The target is a mycobacterial SMP-30/Gluconolactonase/LRE-like region domain-containing protein, possibly just one domain of it: MLIAALTIATATFGAACSTSTPDAASTSSPSGRTPAPAPRQTVLPFTGLESPHSLAVDSAGNVYVANLHHSKGETGLPSVTTRVIELPAGSTTQTVLPQFVNADLMADSAGGVWVIDAGHEQLVKLAAGSSPQTALPLPDLGLRSEVLAVDSAGGTYGTDGGGVYPDGGCCRRVNVVKAEAGSHTPKVLPFTHILGLGGMAVDAAGNVYAGEFRQVLKLAAGTDTQTVLPLDLGGVGGMAVDSAGGVYVVDAERKQVLKLPAGADKPIVLPFSGLNQPVTVAVDAAGGVYVTDIGNHNVVKLEPGGQE

The starting design is a 66-residue minibinder with three helices: MTRFFLVQIIVFMMKDKAKSKEELKDYYDYFIKILDDIIKNSEDDEQKEIAIDMKDLLKEFYKKFI

Computed backbone of the complex, before any changes:
Amino acid sequence: MLIAALTIATATFGAACSTSTPDAASTSSPSGRTPAPAPRQTVLPFTGLESPHSLAVDSAGNVYVANLHHSKGETGLPSVTTRVIELPAGSTTQTVLPQFVNADLMADSAGGVWVIDAGHEQLVKLAAGSSPQTALPLPDLGLRSEVLAVDSAGGTYGTDGGGVYPDGGCCRRVNVVKAEAGSHTPKVLPFTHILGLGGMAVDAAGNVYAGEFRQVLKLAAGTDTQTVLPLDLGGVGGMAVDSAGGVYVVDAERKQVLKLPAGADKPIVLPFSGLNQPVTVAVDAAGGVYVTDIGNHNVVKLEPGGQE
Amino acid sequence: MTRFFLVQIIVFMMKDKAKSKEELKDYYDYFIKILDDIIKNSEDDEQKEIAIDMKDLLKEFYKKFI
Repeated sequence: MLIAALTIATATFGAACSTSTPDAASTSSPSGRTPAPAPRQTVLPFTGLESPHSLAVDSAGNVYVANLHHSKGETGLPSVTTRVIELPAGSTTQTVLPQFVNADLMADSAGGVWVIDAGHEQLVKLAAGSSPQTALPLPDLGLRSEVLAVDSAGGTYGTDGGGVYPDGGCCRRVNVVKAEAGSHTPKVLPFTHILGLGGMAVDAAGNVYAGEFRQVLKLAAGTDTQTVLPLDLGGVGGMAVDSAGGVYVVDAERKQVLKLPAGADKPIVLPFSGLNQPVTVAVDAAGGVYVTDIGNHNVVKLEPGGQE
Repeated sequence: MTRFFLVQIIVFMMKDKAKSKEELKDYYDYFIKILDDIIKNSEDDEQKEIAIDMKDLLKEFYKKFI
């Protein structure tokens, strides 16, 4: 039903937009010297993408996407399925992983790729090199729960439905929780007054990053101390952390990707172009940055080096 | 993808496409009606609980971003 709401919104707004306003032409028709921008961005050669909503990249450079296929069932109501698609490093030929229907993808900080297979109540680490595929129980966090990040040990981070204010502000709240690998007993993390999260990430040091509205909050590992990252977001989306502690965040309002280098007090706007509805971001070991874009029905990569 | 992020996408699409405050309110009322229909009619308790959360988020996003 949530995915059906997105399908209906896309159809409604897409039709309205196609009839009304031509975009102002952007030309580099210059005063005679505009340098041509170097092509740093590539569209990955996935085929048949409709709504790529989650993404992970492993240590070998294989790219995984969860793609929503939108349809109408026999009743005319919206229906969606998800397929997990692999694009092997350096390949133009994709493979469907047929066992994963209605799943999400997450990368850990060690280059592992995890599948959140809610349909089978499993957390699956995909095979990598000589390491076989393994499966863990998905924590039972209740009806309103969501998994948003995984650490390299298979610990899960997310929300549960236990957050209720005694003195009642607007709206139900969520707890932000961690469940150890194979455990069904979550620990509440000391984030306060959360309505819901647009994304989470966990770095190799165990720092937890959580996005709500226009902010990313950082909880330092082993502490109750949280801080607001200096990101100046219009609206938080998916996020990733690289091995150097750089934080990458989709700005869903401005249709941008921000990077906050470790220890920096200012973000960098990454030089993606033509993003329409970016959802989430992944980073590879070489510093390549990948974004899912449901508005363009693709995945784009920004190449490492010279991107500064 | 979280229900928070889905609601955020919906709100930003509404804001980008609406040509007036009245049209924006019509989009908002349309999505509220969809969520209310799920809350009333779904036989799945999980779907009802999620739709309640999405309705609450939609109201808060509308206040903060509209």

The site combines the target's largely nonpolar N-terminal helix with strands and loops bearing Arg144, Glu146, Arg172, Phe213 and Glu253. All structures and outcomes here are model predictions, untested by experiment. Swaps are made in the binder, and each variant is compared with the template, the best design so far.

What happens on changing phenylalanine 4 to leucine, leucine 57 to valine and glutamate 60 to isoleucine?

Result: The variant ranks far worse. Phe4 lies across target residues 196–198, Glu212 and Phe213, whereas the smaller leucine keeps only Leu197. Positions 57 and 60 also leave target Leu195, so thinner packing is a plausible cause.

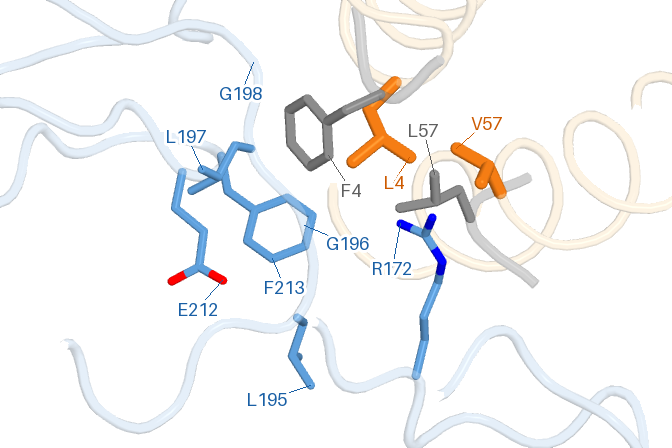
Phenylalanine 4 to leucine and leucine 57 to valine near target Leu195, Leu197 and Phe213, with old side chains gray, new ones orange and target residues blue. These views use one predicted model apiece and draw its polar contacts as dashes; the text follows the consensus of the predictions, so the two can differ.

What about leucine 6 to glutamate, lysine 19 to aspartate and tyrosine 30 to glutamine?

Result: The swaps are predicted to be neutral and are not kept. In helix 1, Glu6 trades packing on target Leu6 for hydrogen bonds to that helix's backbone. Gln30 moves from target Ile8 to Thr12, while loop position 19 makes no lasting contact either way.

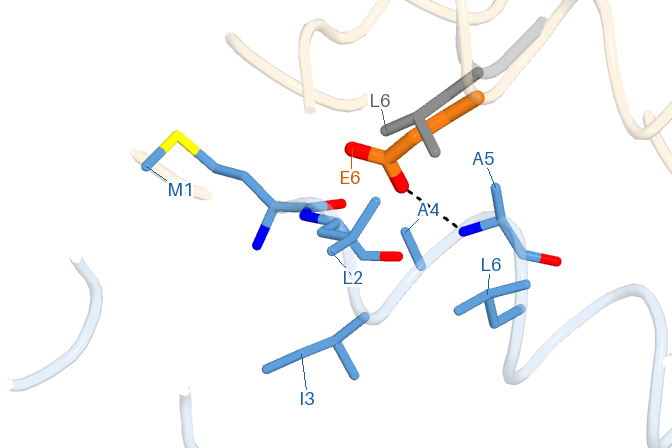
Leucine 6 to glutamate beside target Leu2, Ala5 and Leu6.

How do phenylalanine 5 to tyrosine, leucine 6 to valine and isoleucine 38 to glutamine fare?

Result: Computed binding holds level, and the template stays. Tyr5 still lies against target Gly237 and Val279, adding a hydrogen bond to the latter's backbone. Val6 and Gln38 keep their predecessors' partners, consistent with little change.

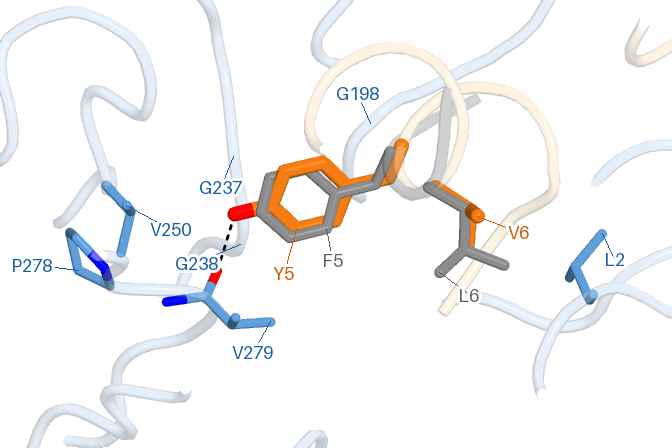
Phenylalanine 5 to tyrosine and leucine 6 to valine near target Leu2, Gly237 and Val279.

What follows from leucine 6 to aspartate, isoleucine 52 to serine and lysine 64 to serine?

Result: Computed binding goes down sharply. Asp6 meets target Ile3 instead of Leu2 and Leu6, and the short serines in helix 3 give up packing on target Arg172 and Phe213. The binder shifts, and its Glu49 loses a salt bridge to Arg172.

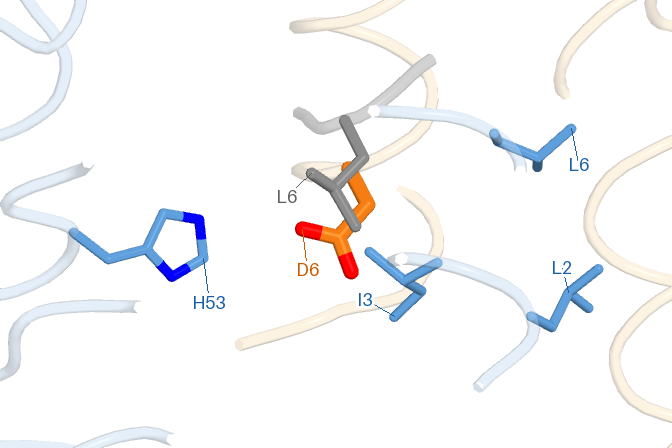
Leucine 6 to aspartate near target Leu2, Ile3 and Leu6.

What if we change phenylalanine 31 to tyrosine, aspartate 56 to asparagine and phenylalanine 65 to histidine?

Result: This variant ranks much lower. The original residues touch the target at Ala9 and Phe13, at Cys171, and at Phe213 and Arg214, respectively. The new complex cannot be placed reliably, so contacts offer no explanation.

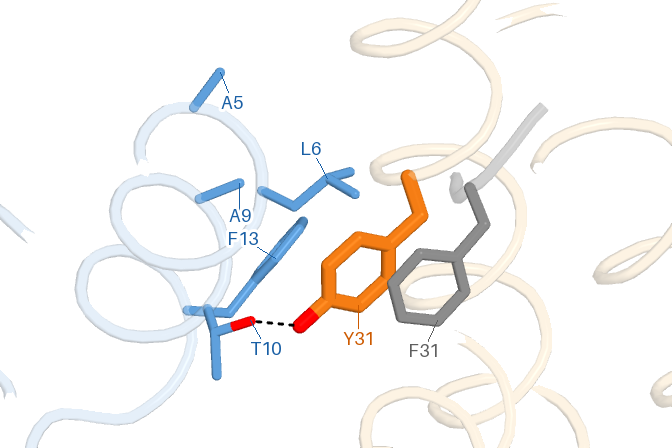
Phenylalanine 31 to tyrosine, with target Ala9 and Phe13.

What comes of lysine 19 to glutamate, glutamine 47 to asparagine and glutamate 60 to methionine?

Result: Together they are predicted to impair binding greatly. Position 19 remains free, the shorter Asn47 only grazes target Met1, and Met60 retains target Leu195 and Phe213. Binder Glu49 switches its salt bridge from target Arg172 to Arg144, but these modest changes hardly explain the drop.

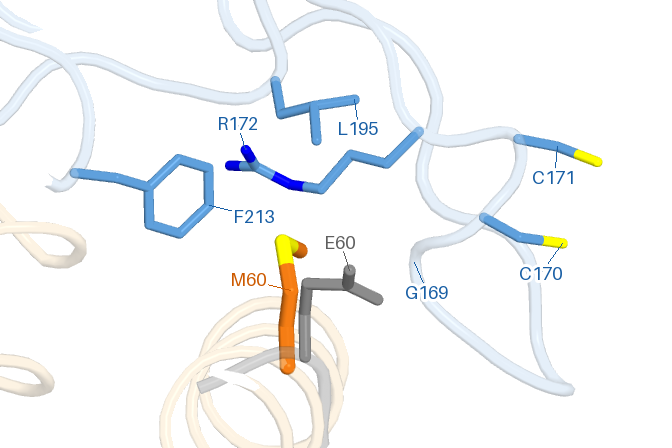
Glutamate 60 to methionine near target Arg172, Leu195 and Phe213.

How does leucine 6 to valine do alongside lysine 15 to asparagine?

Result: The pair is predicted to be strongly deleterious. Val6 moves to target Ala9. Uncharged Asn15 loses the salt bridge to target Glu253, and binder Asp16 loses its own to target Lys255. Since Val6 was tolerated earlier, suspicion falls on position 15, though that swap is not tested alone.

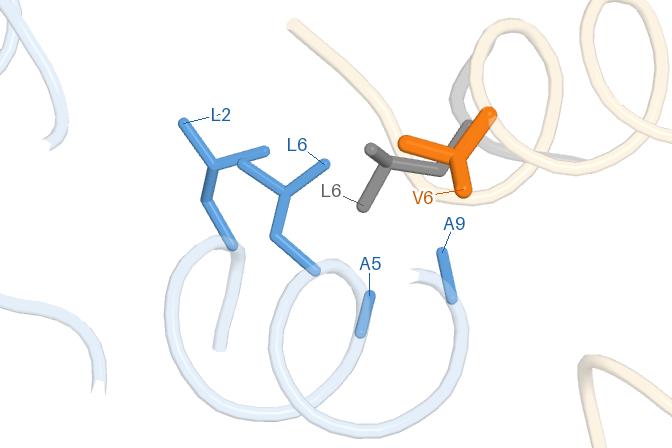
Leucine 6 to valine near target Leu2, Leu6 and Ala9.

What about tyrosine 30 to phenylalanine, aspartate 53 to tryptophan and phenylalanine 65 to isoleucine?

Result: The design ranks far lower. Asp53 pairs with target Arg144 and Arg172, while tryptophan can rest on Arg172 but cannot offset its charge. Ile65 leaves the target, Phe30 scarcely reaches it, and the binder shifts. Lost charge pairing and lost packing may both contribute.

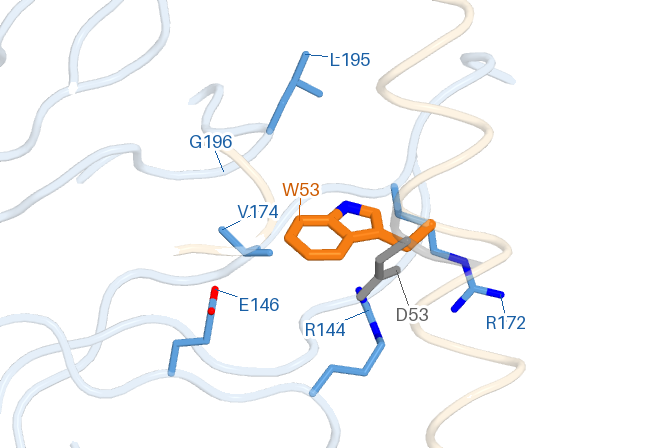
Aspartate 53 to tryptophan near target Arg144 and Arg172.

What happens with threonine 2 to lysine and phenylalanine 4 to tyrosine?

Result: The variant ranks better and becomes the template. In the binder's opening loop, the long, positive Lys2 forms a salt bridge with target Asp104, and its backbone partner changes from Leu197 to Val147. Tyr4 keeps most of the ring packing and adds a hydrogen bond to the backbone of target Phe213. The binder settles differently, and either swap could account for the gain.

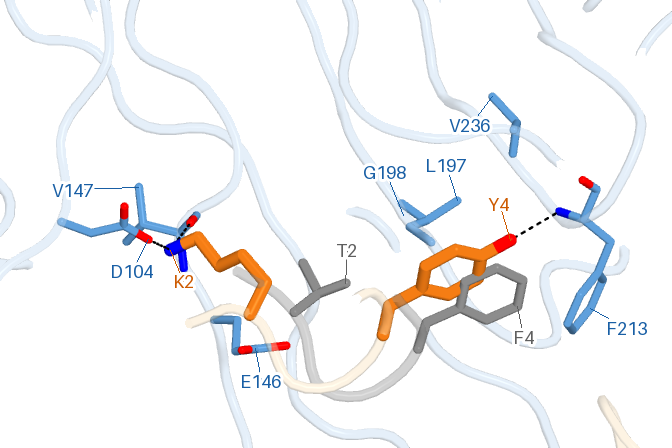
Threonine 2 to lysine and phenylalanine 4 to tyrosine near target Asp104, Val147 and Phe213.

How do tyrosine 27 to glutamine, phenylalanine 31 to leucine and methionine 54 to phenylalanine compare?

Result: Computed binding goes down. Phe54 keeps target Leu2 and Leu6, but Gln27 only brushes target Phe13, and Leu31 loses Ala9, Thr10 and Phe13. The rings of binder helix 2 probably cover the target helix better.

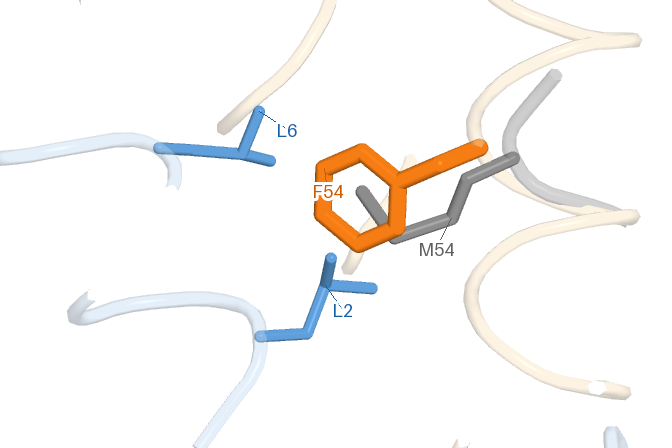
Methionine 54 to phenylalanine beside target Leu2 and Leu6.

What do leucine 35 to phenylalanine and isoleucine 50 to threonine bring?

Result: They are predicted to impair binding. Phe35 touches target Met1 instead of Leu6, and Thr50 puts a polar group by target Met1 and Leu2. Binder Ile10, Met13 and Ile34 also lose contacts along that helix, suggesting a looser fit.

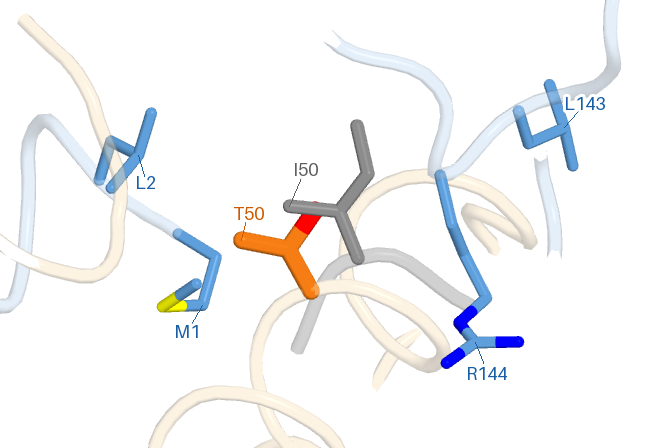
Isoleucine 50 to threonine beside target Met1 and Leu2.

What if we change methionine 1 to histidine and tyrosine 27 to leucine?

Result: Computed binding goes down steeply. Leu27 still meets target Phe13, but His1 loses methionine's packing on target His53 and only skims Asp104 and Glu146. Binder Phe5 loses contacts too, so the N-terminus may be poorly seated.

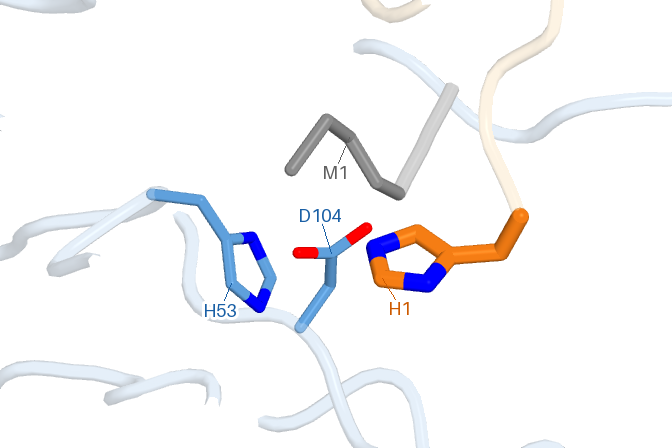
Methionine 1 to histidine near target His53 and Asp104, with the old binder overlaid on the new pose.

How about arginine 3 to asparagine and lysine 64 to tyrosine?

Result: The variant ranks worse. Arg3 forms a salt bridge with target Glu146 and a hydrogen bond to the backbone of Arg144; the short, neutral asparagine makes neither. Tyr64 keeps target Phe213 but loses a backbone hydrogen bond to Arg214. The binder shifts, bringing its Asp53 near the like-charged Glu146, which may add to the cost.

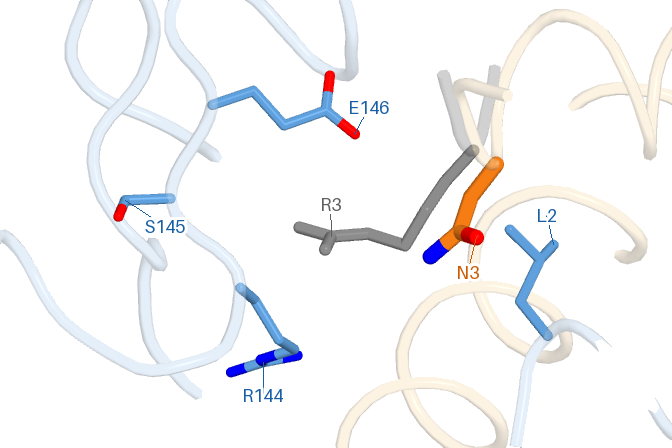
Arginine 3 to asparagine near target Arg144 and Glu146.

What follows from phenylalanine 5 to glutamine, lysine 64 to leucine and phenylalanine 65 to tyrosine?

Result: The set is predicted to improve binding and becomes the template. Gln5 exchanges broad packing for a hydrogen bond to the backbone of target His53, while still touching Val279. Leu64 preserves lysine's contacts without placing a positive charge near target Arg214. Tyr65 leaves target Phe213, reaches Glu253 and hydrogen-bonds to the backbone of Gly234. Any of these could help.

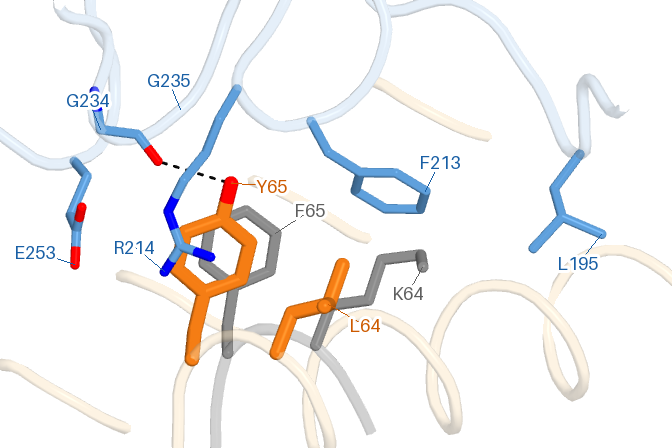
Lysine 64 to leucine and phenylalanine 65 to tyrosine near target Phe213, Arg214 and Gly234.

What about lysine 2 to methionine, aspartate 16 to glutamate and glutamate 46 to leucine?

Result: The rank is about the same, so the template stays. Glu16 keeps the salt bridge to target Lys255, and Leu46 stays on target Leu143. Met2 gives up the bridge to target Asp104 but packs on Glu146 and Leu148, suggesting that bridge is replaceable.

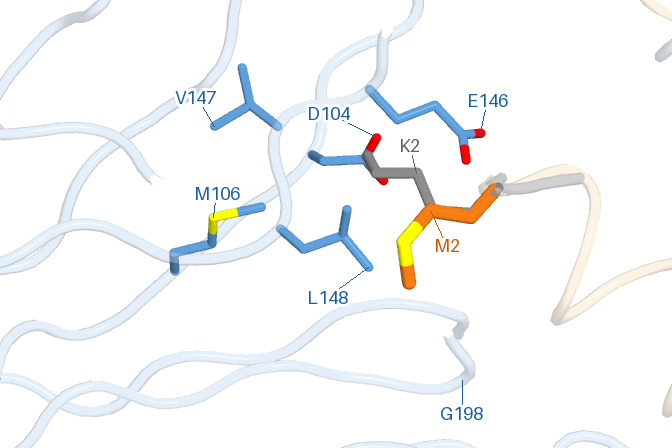
Lysine 2 to methionine near target Asp104, Glu146 and Leu148.

The best design carries Lys2, Tyr4, Gln5, Leu64 and Tyr65. It ranks far better than the start, and its interface is predicted with confidence: MKRYQLVQIIVFMMKDKAKSKEELKDYYDYFIKILDDIIKNSEDDEQKEIAIDMKDLLKEFYKLYI

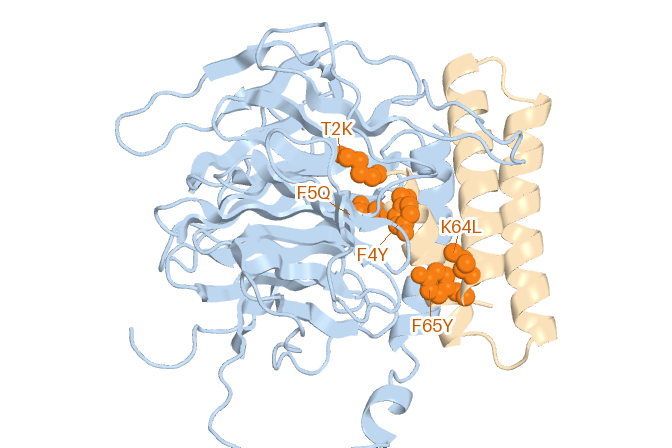
The final complex, with the target pale blue, the binder pale orange and side chains that differ from the start as orange spheres.

With no swap tested alone, the lessons are inferences. The predictions favor a binder with methionine at 1 against target His53, arginine at 3 for target Glu146, and an aromatic ring at 4 beside target Phe213. They favor side chains that can hydrogen-bond to target backbone at 4, 5 and 65, and complementary charges: Lys15 for target Glu253, an acid at 16 for Lys255, and Glu49 and Asp53 by Arg172 and Arg144. Against the target's N-terminal helix, they favor rings at 27 and 31 and aliphatic residues at 35 and 50. Positions 2 and 6 accept some variety. Avoid shrinking the side chains at 4, 31 and 57, or removing the charges at 3, 15 and 53.